# Designing a minibinder for Brugia malayi peroxiredoxin 1

A phenylalanine in a loop of the target, ringed by side chains from two binder helices, is the landmark of this binding site. The target is the thioredoxin domain of peroxiredoxin 1 from Brugia malayi, and the binder is a helical miniprotein of 94 residues.

Target sequence: LGPKNKAPDFSGTAVVNGDFKTISMKDYKGKWLILFFYPLDFTFVCPTEITAFSDRCAEFQKLNTELIACSCDSHFSHLAWIQTPRSEVGGLGDMKIPVLADFNKDIANAFGVLDHETGISYRGLFLIDPSGEIRHSLVNDLSVGRSVDEAFRTLKAFQF

Starting binder sequence: NKKKKKKKIKKAEKKLKKAIKRMAKKVEKARKDKESEKDYEKMLVKELIELFRELQKLYRAAKKAGDMRIFRKYKKEYIKAMNEADEVALEIDR

That landmark is target Phe44, with Phe42 close by. The site also includes a target helix carrying Phe76, Ser77 and Ala80, and loops carrying Asp73, Ser74, Glu88, Val89 and Phe103. The binder covers this surface with its second and third helices.

Each design below makes a few replacements in the best design so far, beginning with the starting binder. All structures and outcomes are computed predictions about the interface, not measurements.

1. The first design makes Glu41→Asp and Ile49→Met in binder helix 2. Glu41 rests against target Phe20 and Phe76, and Ile49 against target Ala80. The pair is predicted to weaken binding. Met49 additionally reaches target Gln83, but Asp41 loses Phe20, probably because it is shorter, and binder Val45 loses Ala80.

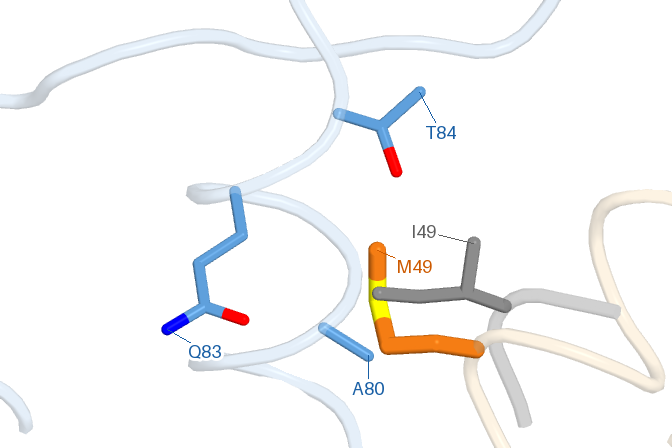
Ile49→Met, with the old side chain in gray, the new one in orange, and target Ala80, Gln83 and Thr84 in blue. The close-ups each come from a single predicted structure, whose polar contacts are dashed; only those that persist from model to model count as bonds in the text.

2. Next come Gln56→His in helix 2 and Met82→Lys in helix 3. Gln56 touches target Phe44 and Val89 and hydrogen-bonds to the Val89 backbone, while Met82 touches target Ser77. Predicted binding is about the same, so the starting binder stays. Lys82 forms a salt bridge with target Asp73, but His56 lacks the backbone hydrogen bond. A gain and a loss may be cancelling.

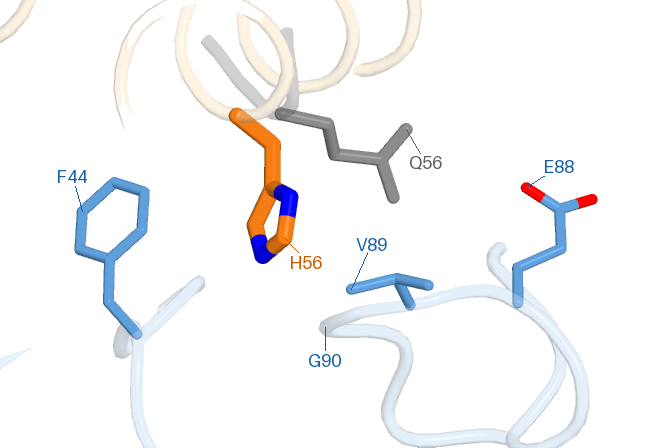
Gln56→His beside target Phe44, Glu88, Val89 and Gly90.

3. This design combines Ile49→Asn, Gln56→Phe and Tyr78→Val. The old residues meet the target at Ala80, at Phe44 and Val89, and at Phe42, respectively. The calculation strongly disfavors the set and gives no reliable placement of the binder. Smaller side chains at 49 and 78 may cost packing, and phenylalanine cannot supply glutamine's hydrogen bond.

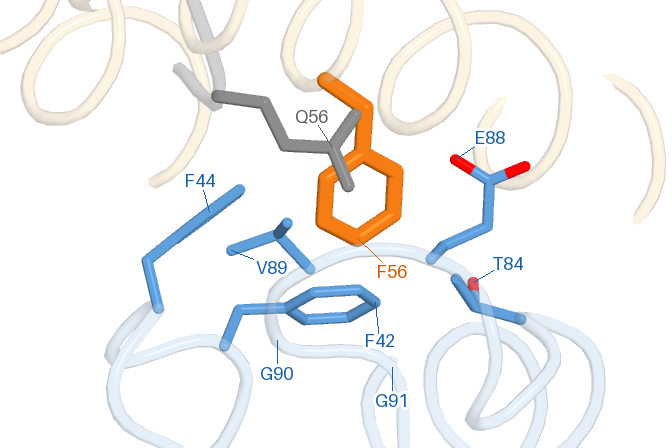
Gln56→Phe among target Phe42, Phe44, Glu88 and Val89.

4. Glu41→Asn and Met82→Tyr accompany Phe52→Tyr. Glu41 touches target Phe20 and Phe76, Met82 touches target Ser77, and Phe52 nestles among target Phe42, Phe44, Thr84 and Gly90. Affinity is expected to fall sharply. The complex is too uncertain to show new contacts, though tyrosine's hydroxyl may be hard to accommodate in that largely nonpolar pocket.

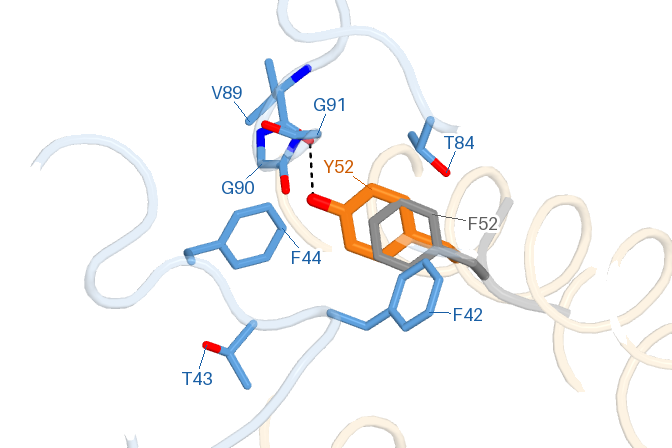
Phe52→Tyr with target Phe42, Phe44, Thr84 and Gly90.

5. Helix 3 receives Lys75→Tyr, Met82→Thr and Asp86→Leu. Lys75 only grazes the target loop around Phe42, Met82 meets target Ser77, and Asp86 lies against target Ser74 and Phe103. The calculation finds little difference, and the replacements are not kept. Tyr75 contacts target Leu40 and Phe42 and hydrogen-bonds to the backbone of target Asp41 and Phe42. However, Thr82 makes no lasting contact and Leu86 loses Ser74, which may offset the gain.

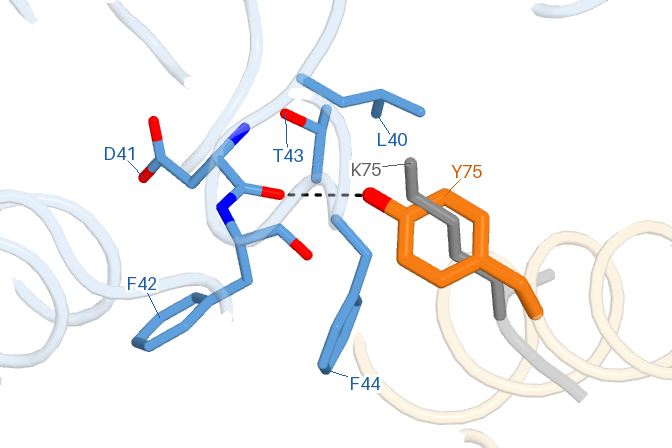
Lys75→Tyr alongside the target stretch from Leu40 to Phe44.

6. Glu41→Asp, Leu48→Arg and Tyr59→Val run along helix 2. Glu41 and Leu48 both touch target Phe76, and Tyr59 covers target Phe44 and Val89. The combination is expected to hurt, and no dependable binding arrangement emerges. Plausibly, charged arginine is a poor substitute for leucine here, and valine covers less surface than tyrosine.

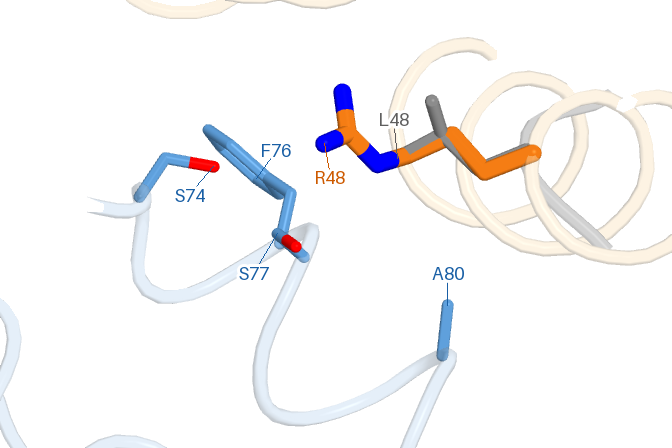
Leu48→Arg near target Ser74, Phe76, Ser77 and Ala80.

7. The replacements are Glu41→Lys, Met82→Ile and Asp86→Glu. On the target, the old residues touch Phe20 and Phe76, then Ser77, then Ser74 and Phe103. Binding is predicted to weaken. Lys41 keeps both aromatic neighbors and Glu86 adds a hydrogen bond to Ser74, but Ile82 has no stable partner and binder Val45 loses target Ala80. Those losses may outweigh the new bond.

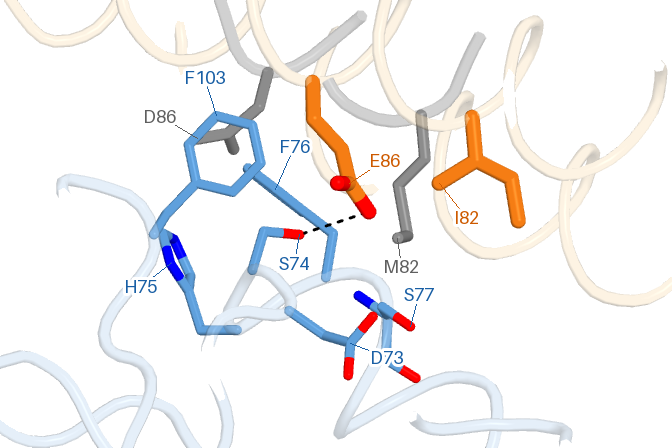
Asp86→Glu and Met82→Ile facing target Asp73, Ser74, Ser77 and Phe103.

8. Leu44→Trp, Phe52→Ile and Ile79→Thr come together. Leu44 leans on target Phe76, Phe52 fills the pocket by target Phe42 and Phe44, and Ile79 meets target Leu40. The design is heavily disfavored by the calculation, which cannot place it with confidence. Losing the ring at 52 is one possible cause, but bulk at 44 or polarity at 79 could contribute.

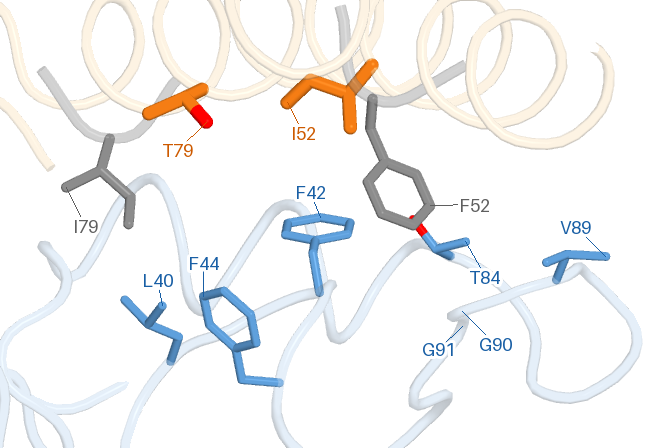
Phe52→Ile and Ile79→Thr with target Leu40, Phe42 and Phe44.

9. This design tries Ile49→Trp, Tyr59→Ile and Ile79→Tyr. The two original isoleucines touch target Ala80 and Leu40, and Tyr59 lies on target Phe44 and Val89. A large drop in affinity is expected, with no trustworthy complex to inspect. Big rings may not fit where the isoleucines sit, while position 59 gives up its own ring.

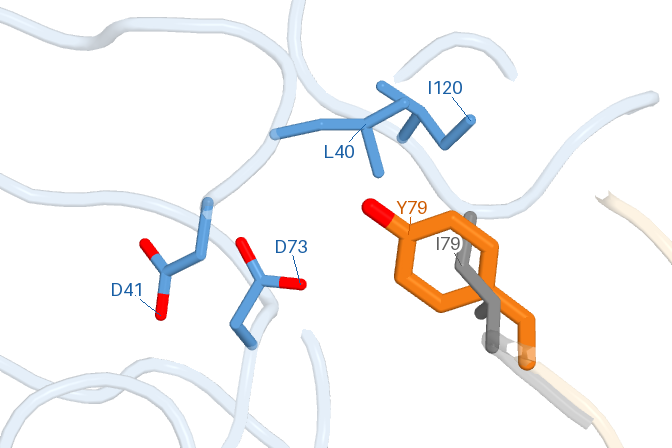
Ile79→Tyr, overlaid on the earlier design's pose, near target Leu40, Asp41, Asp73 and Ile120.

10. Leu48→Gln and Phe52→Met change neighboring turns of helix 2, where Leu48 meets target Phe76 and Phe52 meets target Phe42 and Phe44. The pair is predicted to weaken binding greatly, and the binder's position becomes uncertain. A polar amide and a flexible chain probably make a poorer hydrophobic center than leucine and a rigid ring.

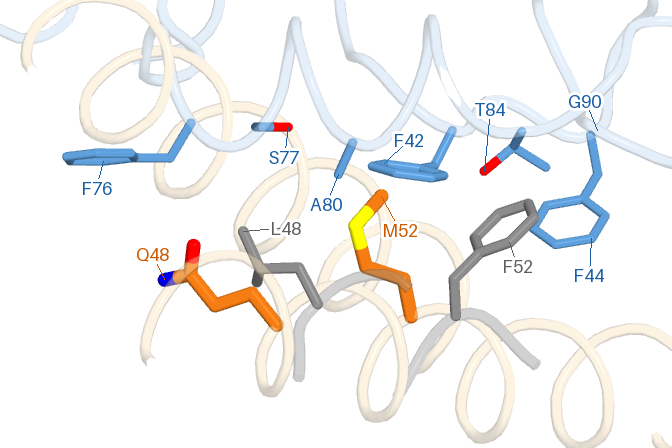
Phe52→Met and Leu48→Gln, overlaid on the earlier design's pose, with target Phe42, Phe44, Phe76 and Ala80.

11. Met82→Lys is paired with Asp93→Glu in helix 3. Met82 touches target Ser77, while Asp93 has no consistent target contact. The pair is predicted to strengthen binding greatly, and this becomes the best design so far. Lys82 forms a salt bridge with target Asp73, hydrogen-bonds to Ser77 and lies against target Phe42. Glu93 merely brushes target His75 and Phe76.

Lysine seems suited to this spot, offering a hydrocarbon stem to the ring and a charged tip to the polar groups. Still, neither replacement is tested alone. In design 2, alongside His56, the same lysine makes only the salt bridge and there is no net gain.

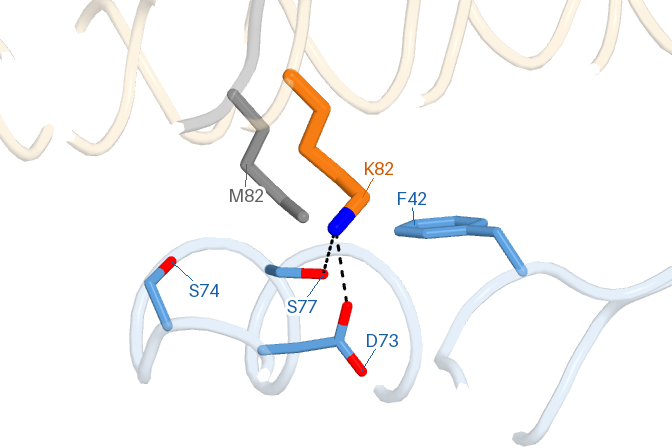
Met82→Lys among target Phe42, Asp73, Ser74 and Ser77.

12. With Lys82 and Glu93 carried forward, this design adds Arg53→Met and Glu87→Asp. Arg53 forms a salt bridge with target Glu88, and Glu87 touches target Phe103. The change is expected to hurt badly. Asp87 keeps its contact, but Met53 no longer engages the target. The hydrogen bonds from binder Gln56 to Glu88 and from binder Lys82 to target Ser77 also disappear, suggesting that the charge pair may support a wider polar network.

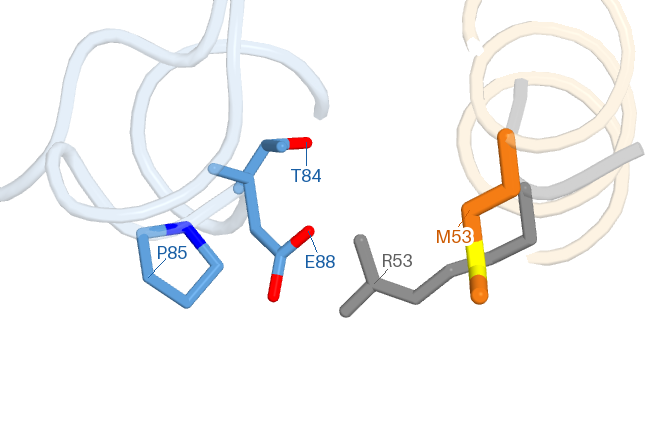
Arg53→Met near target Thr84, Pro85 and Glu88.

13. Gln56→Met and Tyr59→Leu alter residues that both touch target Phe44 and Val89. Gln56 also hydrogen-bonds to target Glu88 and the Val89 backbone. The pair is expected to reduce affinity. Both new side chains keep only Phe44, so hydrophobic character alone seems insufficient to hold the loop carrying Glu88 and Val89.

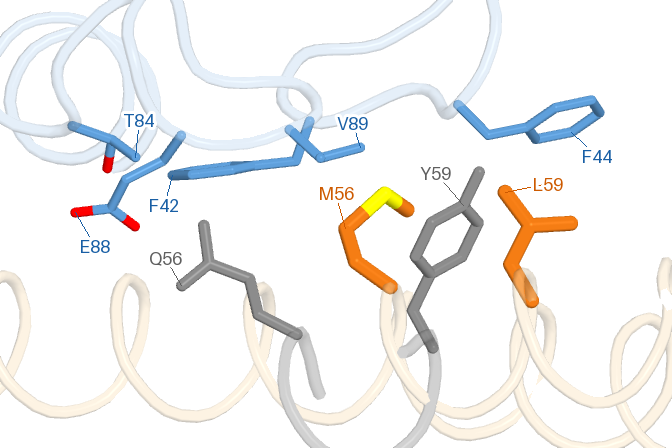
Gln56→Met and Tyr59→Leu beside target Phe44, Glu88 and Val89.

14. Leu48→Thr and Phe52→Gln join Asp86→Gln. Leu48 touches target Phe76 and Ala80, Phe52 occupies its pocket, and Asp86 hydrogen-bonds to target Ser74 and touches target Phe103. The calculation strongly disfavors the result. Gln86 preserves the aspartate's contacts, whereas Thr48 keeps only Ala80 and Gln52 only target Phe42. Lost packing along helix 2 is the likelier explanation.

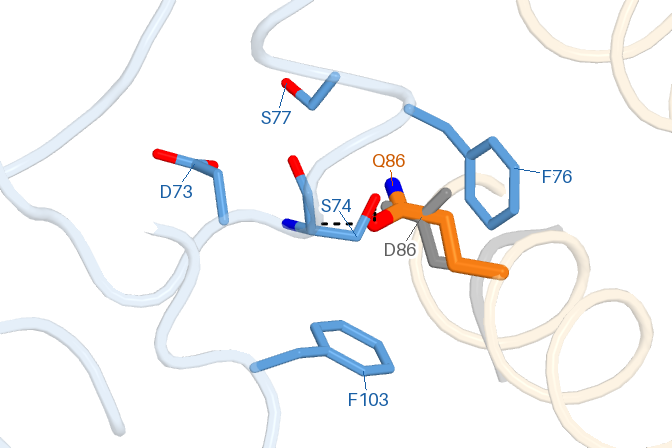
Asp86→Gln with target Asp73, Ser74, Phe76, Ser77 and Phe103.

15. Next are Arg53→Leu, Leu55→Ala and Glu87→Lys, at positions whose target partners are Glu88, Phe44 and Phe103, respectively. Weaker binding is predicted. Ala55 and Lys87 keep their partners, but Leu53 scarcely reaches Glu88, and binder Gln56 loses its hydrogen bond to that residue. As in design 12, the missing salt bridge is a reasonable suspect.

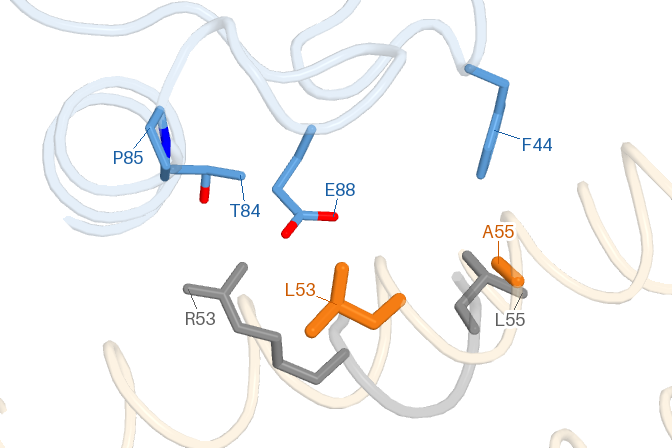
Arg53→Leu and Leu55→Ala near target Phe44, Thr84, Pro85 and Glu88.

16. Helix 3 takes Tyr74→Met, Tyr78→Phe and Leu90→Val. Tyr74 has no regular target partner, Tyr78 rests on target Phe42, and Leu90 rests on target Phe103. The set is expected to enhance affinity and becomes the best design so far. Phe78 and Val90 keep the same partners and Met74 gains none, so the contacts do not explain the improvement.

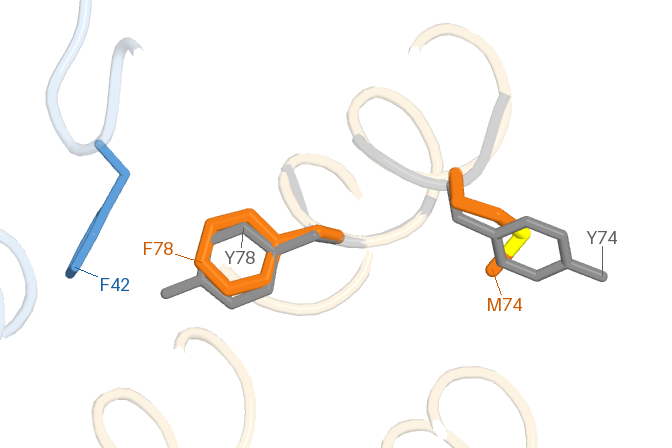
Tyr78→Phe and Tyr74→Met with target Phe42.

17. Building on design 16, this one makes Glu41→Ile and Ile49→Lys. Glu41 now touches target Phe76, and Ile49 touches target Ala80 and Gln83. Binding is predicted to be much weaker. Ile41 keeps Phe76, and Lys49 keeps Ala80 and hydrogen-bonds to Gln83, although binder Val45 loses Phe76. These modest shifts hardly account for so large an effect, but partly burying a charge at 49 may be costly.

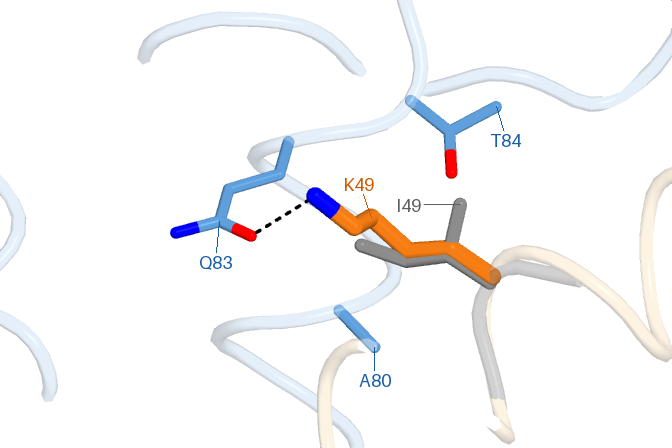
Ile49→Lys beside target Ala80, Gln83 and Thr84.

18. This design makes Lys82→Met, Asp86→Met and Glu87→Ala. Lys82 engages target Asp73, Ser77 and Phe42, Asp86 hydrogen-bonds to target Ser74, and Glu87 touches target Phe103. The set is strongly disfavored by the calculation. Met82 retains only packing against Ser77, and Ala87 loses contact. Met86 spreads onto target His75 and Phe76 but makes no hydrogen bond. Extra nonpolar contact apparently cannot make up for the polar links lost here.

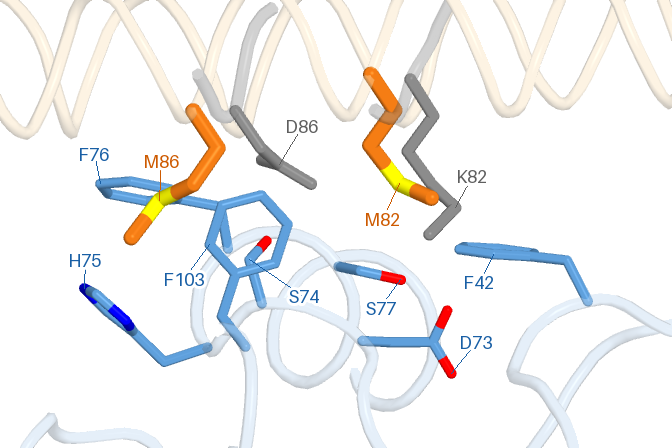
Asp86→Met and Lys82→Met facing target Asp73, Ser74, Phe76, Ser77 and Phe103.

The best design overall is design 16, which carries Tyr74→Met, Tyr78→Phe, Met82→Lys, Leu90→Val and Asp93→Glu. The calculation favors it far above the starting binder and models its interface with confidence.

Final binder sequence: NKKKKKKKIKKAEKKLKKAIKRMAKKVEKARKDKESEKDYEKMLVKELIELFRELQKLYRAAKKAGDMRIFRKMKKEFIKAKNEADEVAVEIER

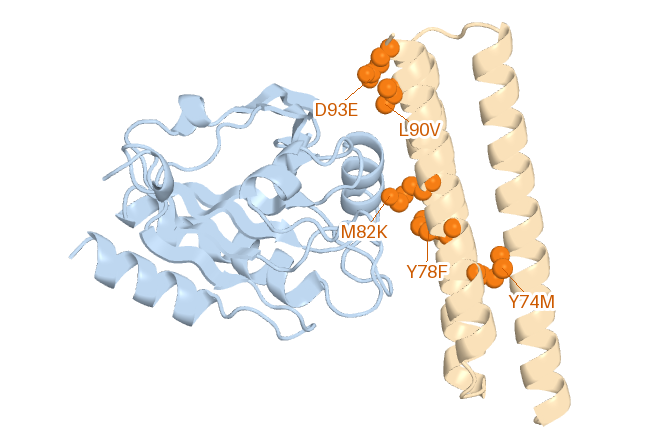
The whole final complex, with the target in pale blue, the binder in pale orange, and side chains that differ from the start as orange spheres.

What does this target want from a binder? Every design changes several residues, so preferences at single positions are inferences. The predictions favor a hydrophobic center, with binder Phe52 in the pocket formed by target Phe42, Phe44, Thr84 and Gly90. Around it, binder Leu55, Tyr59 and Phe71 enclose target Phe44, and an aromatic ring at binder position 78 meets target Phe42. Aliphatic side chains at binder positions 44, 45, 48 and 49 cover the target helix around Phe76 and Ala80.

The predictions also favor polar anchors beside that center. Binder Arg53 pairs with target Glu88, and binder Gln56 hydrogen-bonds to the same loop. On helix 3, binder Lys82 reaches target Asp73 and Ser77, while binder Asp86 hydrogen-bonds to target Ser74.

The calculation disfavors every design that replaces binder Phe52, even with tyrosine, as well as those that make position 48 polar, replace Ile49, remove the charge at 53 or take the ring from 59. It also disfavors trading the polar anchors for methionine, even when the new side chain touches more of the target.